User: The target is a PepSY domain-containing protein from Candidatus Lokiarchaeota: MNESLNSLFSRWNELNAQIAQDLGSFDFESIKKIRKEQKQIENSIYDEVLLKAPQDIKQILPEECGEMEMGYEMSKNKFYFVMEAPDQDEEGPMILDAITIDSSGNVELIKDFEPPE
The starting binder is a nanobody, numbered sequentially along its chain: QVQLQESGGGLVQAGGSLRLSCAASGGTSGILVMAWFRQAPGKAREFAAGIRWQSDSTDYEDSVKGRFTISRDNAKNTMYLQMNSLKPEDTAVYYCAAWARYPLNEDVLLYIEEYWGKGTQVTVSS

Structure prediction before any mutation:
């Protein structure tokens, strides 16, 4: 029952490419519409994360993906949500974790995730 | 993570000129496009001028073509809007905007994020 994840990842990536194209033509009204649809897809993917995550991961997840940074890795067919690690030291550097879901619905936590730049 | 700061707004008489600046800081290496939008009182925010960050190609809303020039200084990560022959209808809050994307590697693409400055007021008196 994970056929919808493949479709969601594919549509998300297609919309991301359409935004890049419309930026090239300065079509900001189109970008606004496309981004609205892309956000709905991100929410749907996150709903699958909440449904399929192992209990120990599910316990630390926010109820919504909100303003998390998100990405798609085509070669592994994985979708990423980047969040602040729970229970951080107040005085230490900010630590990020990533939650991934693959097309089979496997959810993983990558602790101490370092995005580029 | 891009931060945008506008400057150069103010009061000017019709026929006059102003130069707006937008300094970009933070993770600026992923910027694809920067643009100026403007919002007159009671109206929707509208595109005024844009620049592709890699190629320097530009575009303008029809009502400002020939009067406004968008440019940038690569060394300072700063975009400019030179506004000449100003008219009362150019009165608006002018916003700097940027669209950026930061890949993790060749295959992992973050969604394209948009960033906005706080805006700077331009008032053109008759």
């Amino acid at each position: 029952m994970n056929e919808s994840l493949n479709s969601l990842f594919s549509r998300w990536n297609e919309l991301n490419a359409q935004i890049a194209q419309d930026l090239g033509s300065f079509d900001f009204e189109s970008i606004k519409k496309i981004r609205k649809e892309q956000k709905q897809i991100e929410n749907s993917i996150y709903d699958e994360v909440l449904l399929k995550a192992p209990q120990d991961i599910k316990q630390i997840l926010p109820e919504e993906c909100g303003e998390m940074e998100m990405g798609y890795e085509m070669s592994k067919n994985k979708f990423y949500f980047v969040m602040e690690a729970p229970d951080q030291d107040e005085e230490g550097p900010m630590i990020l974790d990533a939650i991934t879901i693959d097309s089979s619905g496997n959810v993983e936590l990558i602790k101490d995730f370092e995005p580029p730049e | 993570q891009v931060q945008l700061q506008e400057s150069g707004g103010g009061l000017v008489q019709a026929g006059g000129s102003l130069r707006l600046s937008c300094a970009a800081s933070g993770g600026t290496s992923g910027i694809l496009v920067m643009a100026w939008f403007r919002q007159a009182p009671g109206k929707a925010r509208e595109f005024a001028a844009g620049i592709r960050w890699q190629s320097d190609s530009t575009d303008y809303e029809d009502s400002v073509k020939g009067r406004f020039t968008i440019s940038r200084d690569n060394a300072k990560n700063t975009m400019y809007l030179q506004m000449n022959s100003l008219k009362p209808e150019d009165t608006a809050v002018y916003y700097c905007a940027a669209w950026a994307r930061y890949p993790l590697n060749e295959d992992v693409l973050l969604y394209i994020e948009e960033y906005w400055g706080k805006g700077t007021q331009v008032t053109v008196s008759s």
Where do they meet?

Reply: The binder's L32, V33, F37, F47, R52 and W99 surround a hydrophobic patch formed by target L23, F26 and F28. CDR3 also pairs with a target strand at M70 and Y72 and meets the helix carrying W12, N16 and I19. All structures and binding effects here, however plausible, are computed rather than measured.

User: Binder Q54 has no stable contact, D107 and V108 touch target E73, and I112 meets target I19 and A20 while its backbone hydrogen-bonds to N16. Does Q54->S + D107->N + V108->I + I112->P improve binding?

Reply: No, it is predicted to bind worse. P112 touches target I19 and L23 but loses the N16 bond. Proline's constrained backbone may contribute, though no mutation is isolated.

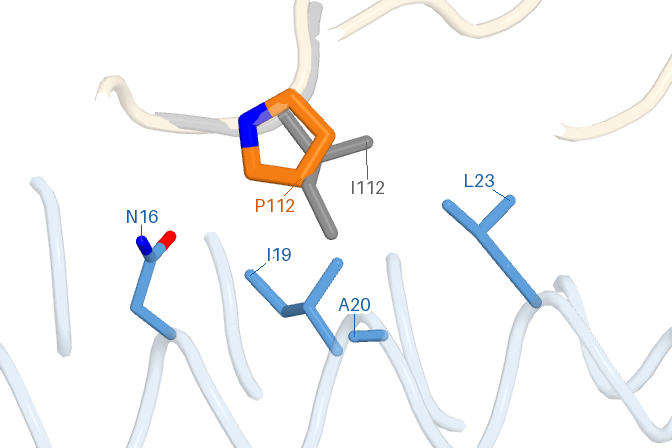
I112->P, with the old side chain gray, the new one orange, and target N16, I19, A20 and L23 blue. These views use one predicted model apiece and draw its polar contacts as dashes; the description keeps to bonds found in a majority of the models.

User: Binder G50 grazes target F26, and V108 rests against target E73. Is binding worse or better with G50->M + V108->L?

Reply: Far worse in the prediction, with no reliable placement of the binder. Methionine might crowd target F26, but there are no contacts to confirm that.

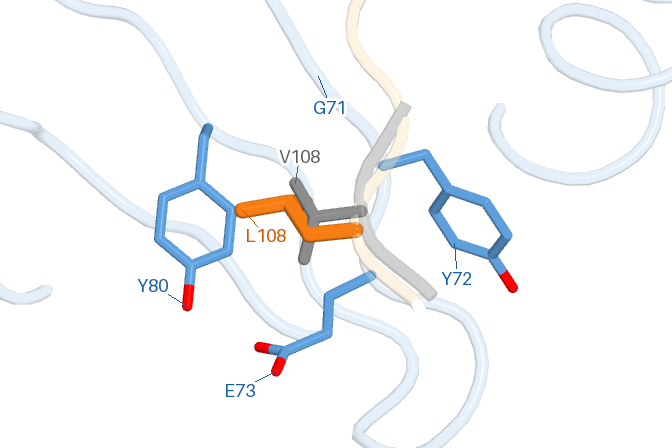
V108->L with target G71, Y72, E73 and Y80.

User: Consider S29->T + L109->F. Binder S29 brushes target E117, and L109 pairs backbones with target Y72. Does this raise, lower or preserve binding?

Reply: It roughly preserves predicted binding. F109 trades that bond for packing against target M70, G71 and Y80, perhaps an even exchange.

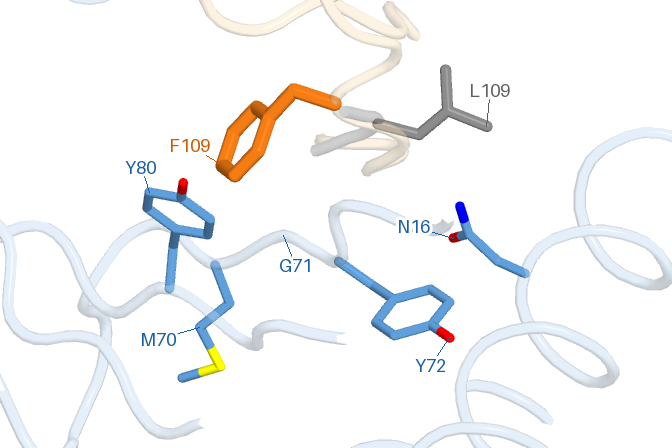
L109->F with target M70, G71, Y72 and Y80.

User: Binder I51 skims target F26, and L109 has its backbone bond to target Y72. Does I51->P + L109->I improve binding?

Reply: No, predicted binding is far worse, and no dependable complex emerges. Proline could distort the nanobody's strand, or branched isoleucine could hinder pairing with the target.

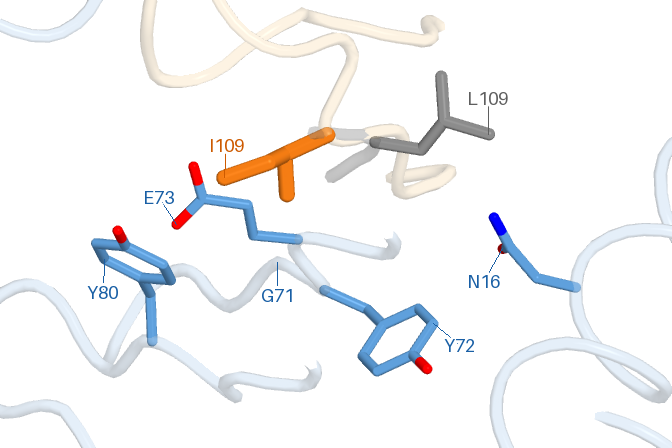
L109->I with target G71, Y72, E73 and Y80.

User: Binder A100 makes no lasting target contact. Is binding worse or better with A100->K?

Reply: Neither; the prediction is essentially unchanged. Lysine finds no steady partner either, which probably explains it.

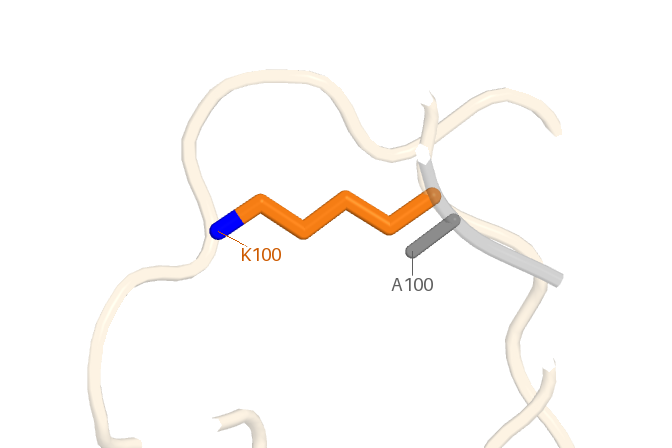
A100->K, with no target residue near enough to draw.

User: Consider W99->F + P103->R + L104->F + Y111->P. Binder W99 touches target L23 and F28, P103 grazes target P116, and L104 meets target F113, P115 and P116. Binder Y111 contacts target W12, R35, E69 and M70, pairing backbones with M70. Does binding rise, fall or hold?

Reply: It is predicted to hold. F99 keeps tryptophan's partners, while R103 and F104 only brush target E117. P111 retains target W12 and M70 without the backbone bond. New contacts may compensate: binder D107 bonds to target S75, and L109 reaches target M74.

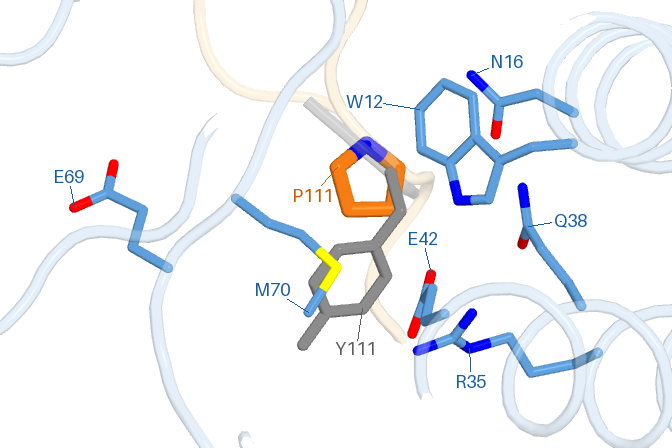
Y111->P with target W12, R35, E69 and M70.

User: Binder Y102 hardly reaches target P116. Does Y102->F improve binding?

Reply: No, predicted binding stays about the same. F102 has no stable contact, suggesting the hydroxyl contributes little.

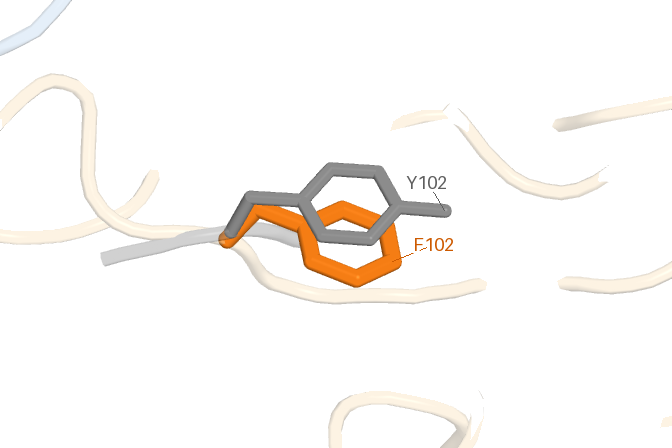
Y102->F, with no target residue within drawing range.

User: Binder I51 skims target F26, and D107 lies against target E73. Is binding worse or better with I51->A + D107->R?

Reply: Neither; computed binding is similar. Both residues keep their partners, and arginine forms no salt bridge with target E73, which may be why reversing the charge brings no evident gain.

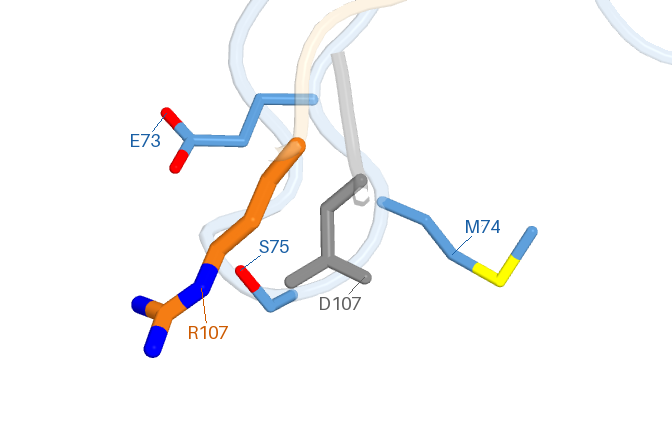
D107->R with target E73, M74 and S75.

User: Consider Y102->L + L104->I + D107->Y + I112->L. Binder Y102 and L104 sit by target P116, D107 touches target E73, and I112 contacts target N16, I19 and A20. Does binding rise, fall or hold?

Reply: It falls in the prediction. L102 lacks steady contact, I104 keeps its partners, and Y107 shifts to target S75. Like the earlier proline, L112 meets target I19 and L23 and loses the N16 bond. That shift may be unfavorable, but the other mutations cloud the cause.

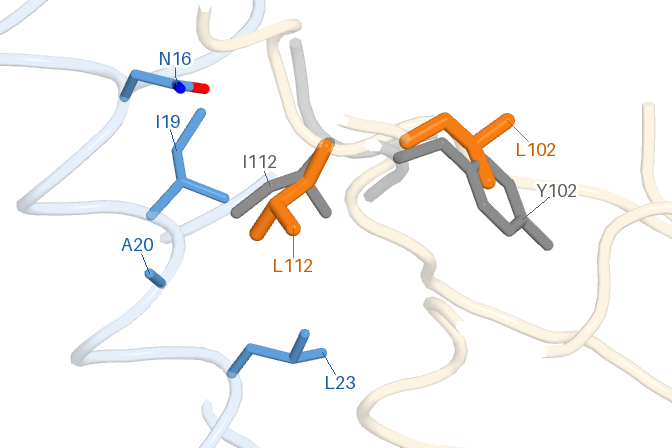
I112->L + Y102->L with target N16, I19, A20 and L23.

User: Binder G50 and T58 graze target F26, L104 meets target F113, P115 and P116, and L109 pairs with target Y72. Does G50->Y + T58->S + L104->P + L109->S improve binding?

Reply: No, it is expected to bind worse. Y50 rests on target F26, and S109 keeps its pairing and adds a hydrogen bond to target N13, but S58 and P104 lack steady contacts. Losing two hydrophobic leucines may outweigh the gains.

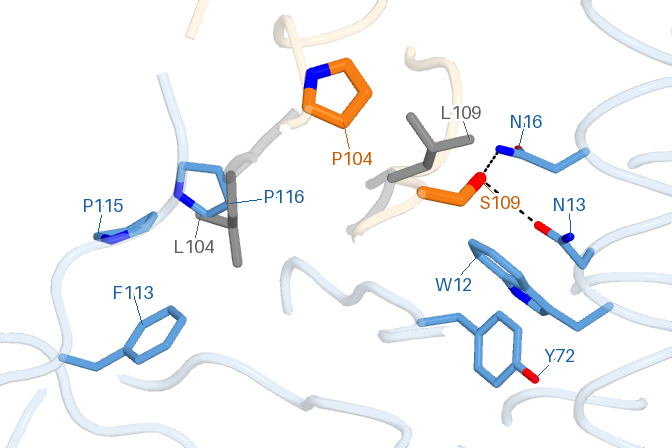
L109->S + L104->P with target N13, Y72, F113, P115 and P116.

User: Binder S55 has no stable partner, and Y102 grazes target P116. Binder Y111 and I112 make backbone bonds to target M70 and N16, respectively. Is binding worse or better with S55->D + Y102->F + Y111->P + I112->V?

Reply: Better, by prediction, so this variant replaces the start as the best design so far. D55 and F102 lack steady contacts, while V112 keeps the N16 bond and touches target I19. P111 sits against target W12 and M70, and again binder D107 gains target S75 and L109 gains target M74. Proline may shape the loop to suit this strand, though its earlier variant only breaks even, so it cannot take sole credit.

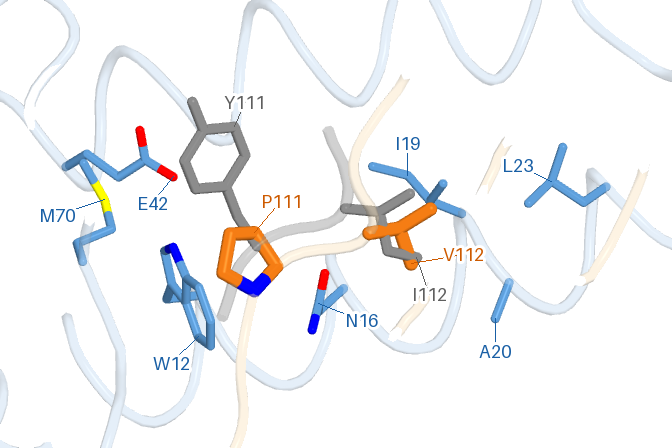
Y111->P + I112->V with target W12, N16, I19 and M70.

User: Consider L32->M + L104->D + D107->Y + L110->W on that design. Binder L32 touches target L23, L104 now only grazes target P116, D107 bonds to target M74 and S75, and L110's backbone bonds to target N16. Does binding rise, fall or hold?

Reply: Predicted binding falls. M32 adds target A20, and W110 adds target M70, G71, P115 and P116. However, D104 has no steady partner and Y107 loses the S75 bonds, which may matter more than the extra packing.

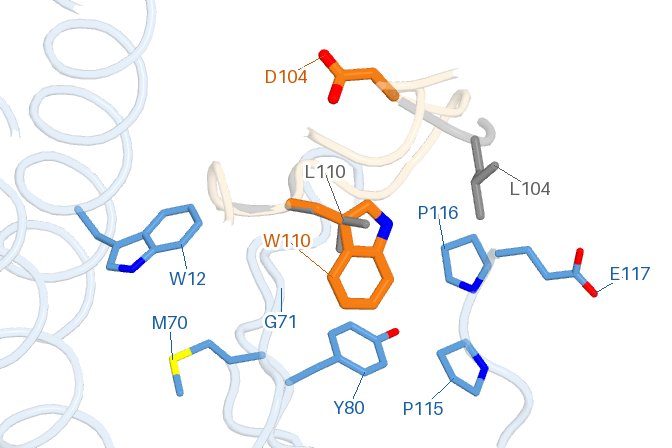
L110->W + L104->D with target M70, G71, P115 and P116.

User: Binder R101 lightly touches target N16 and A20. Does R101->M improve binding?

Reply: Yes, predicted binding goes up, making this the best design so far. M101 settles against target N16, where an uncharged, flexible chain probably fits the helix better. Binder V112 loses its N16 bond, so that bond appears dispensable.

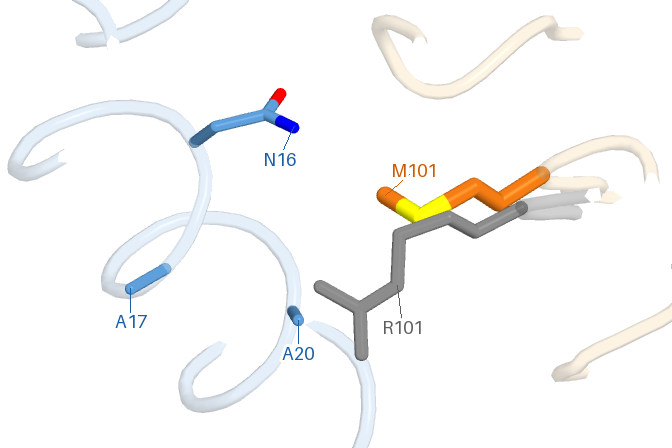
R101->M with target N16, A17 and A20.

User: Binder R52 lies against target G24 and F26 and hydrogen-bonds to G24's backbone. Is binding worse or better with R52->S?

Reply: Worse, as modelled. Serine only brushes target F26 and seems too short to supply either the bond or the packing.

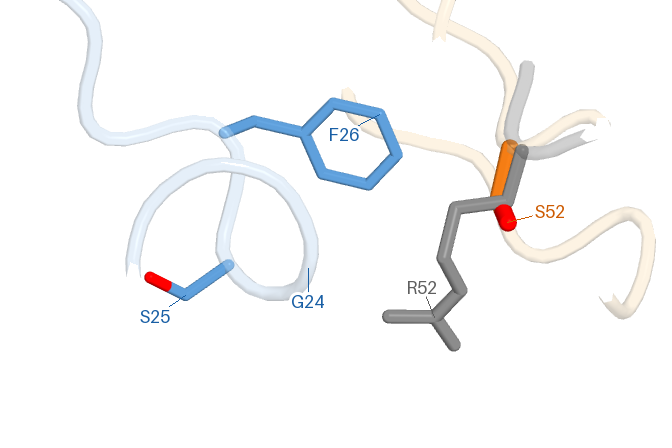
R52->S with target G24, S25 and F26.

User: Consider P111->S, where the binder's proline rests on target W12 and M70. Does it raise, lower or preserve binding?

Reply: It lowers predicted binding. Serine touches target W12 and restores backbone pairing with M70, but binder D107 loses its bonds to the backbones of target M74 and S75. This supports the idea that proline organizes the loop.

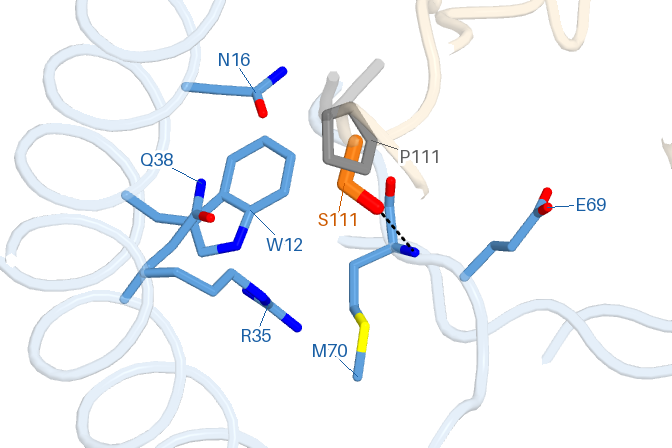
P111->S with target W12, R35 and M70.

User: Binder W99 covers target L23 and F28, and V108 now meets target Y80 and P116. Does W99->I + V108->M improve binding?

Reply: No, computed binding is worse. I99 adds target I31, and M108 touches target Y72, E73 and Y80. Meanwhile, binder F47 moves from target F28 to F26, and binder L110 loses its bond to target N16. Either mutation might seat the binder less well.

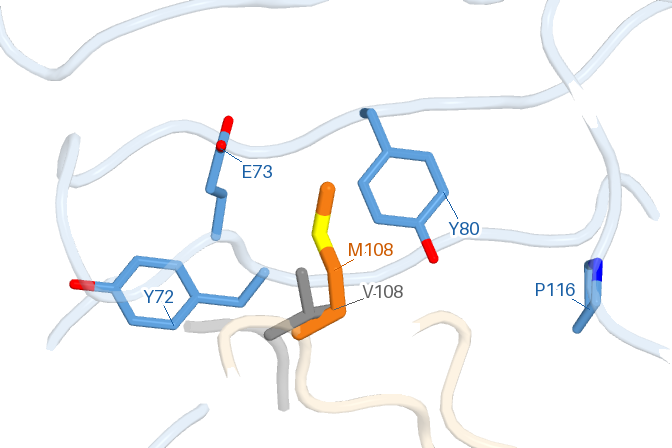
V108->M with target Y72, E73, Y80 and P116.

User: Neither binder A100 nor L104 now holds a steady target contact. Is binding worse or better with A100->K + L104->F?

Reply: Better in the prediction, and both mutations are kept. K100 merely grazes target E117, and F104 has no stable partner, so their own contacts do not explain it. The effect may be indirect, since binder P103 gains target P116 and P111 gains target R35.

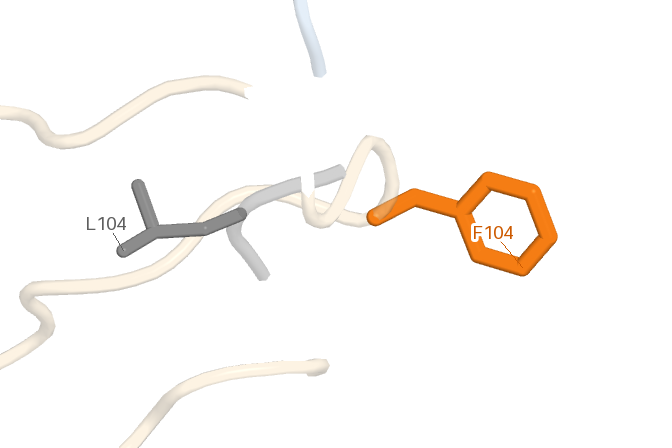
L104->F, with the old binder laid onto the new pose and no target residue near enough to draw.

User: Which design is best overall?

Reply: The one carrying S55->D + A100->K + R101->M + Y102->F + L104->F + Y111->P + I112->V, predicted to bind far better than the start: QVQLQESGGGLVQAGGSLRLSCAASGGTSGILVMAWFRQAPGKAREFAAGIRWQDDSTDYEDSVKGRFTISRDNAKNTMYLQMNSLKPEDTAVYYCAAWKMFPFNEDVLLPVEEYWGKGTQVTVSS

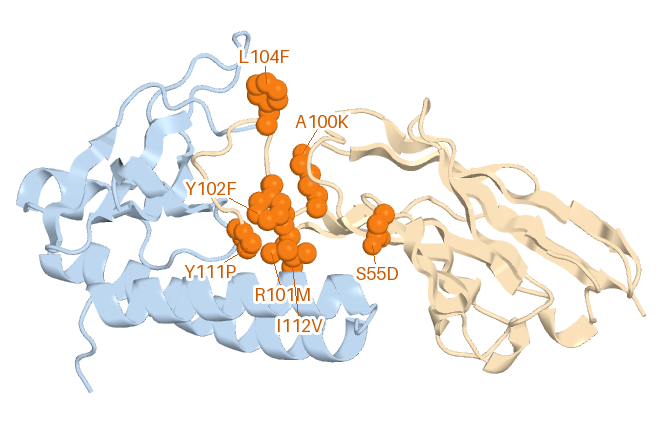
The whole final complex, target pale blue and binder pale orange, with side chains that differ from the start as orange spheres.

User: What does this target want from a binder?

Reply: The predictions favor hydrophobic and aromatic cover for target L23, F26 and F28, supplied by binder L32, V33, F37, F47 and W99, with the long R52 reaching target G24's backbone. Against the target helix at N16, I19 and A20, they favor methionine over arginine at binder 101, alongside a compact V112.

Along the target strand, loop shape appears to matter more than added bulk. The favored arrangement has binder P111 on target W12 and M70, L109 paired with target Y72, and the short, polar D107 bonded to target M74 and S75.

The predictions argue against serine at binder 52 or 111. Combined mutations also suggest caution with bulky residues at 50, proline at 51, tyrosine at 107, replacements for V108, and proline or leucine at 112.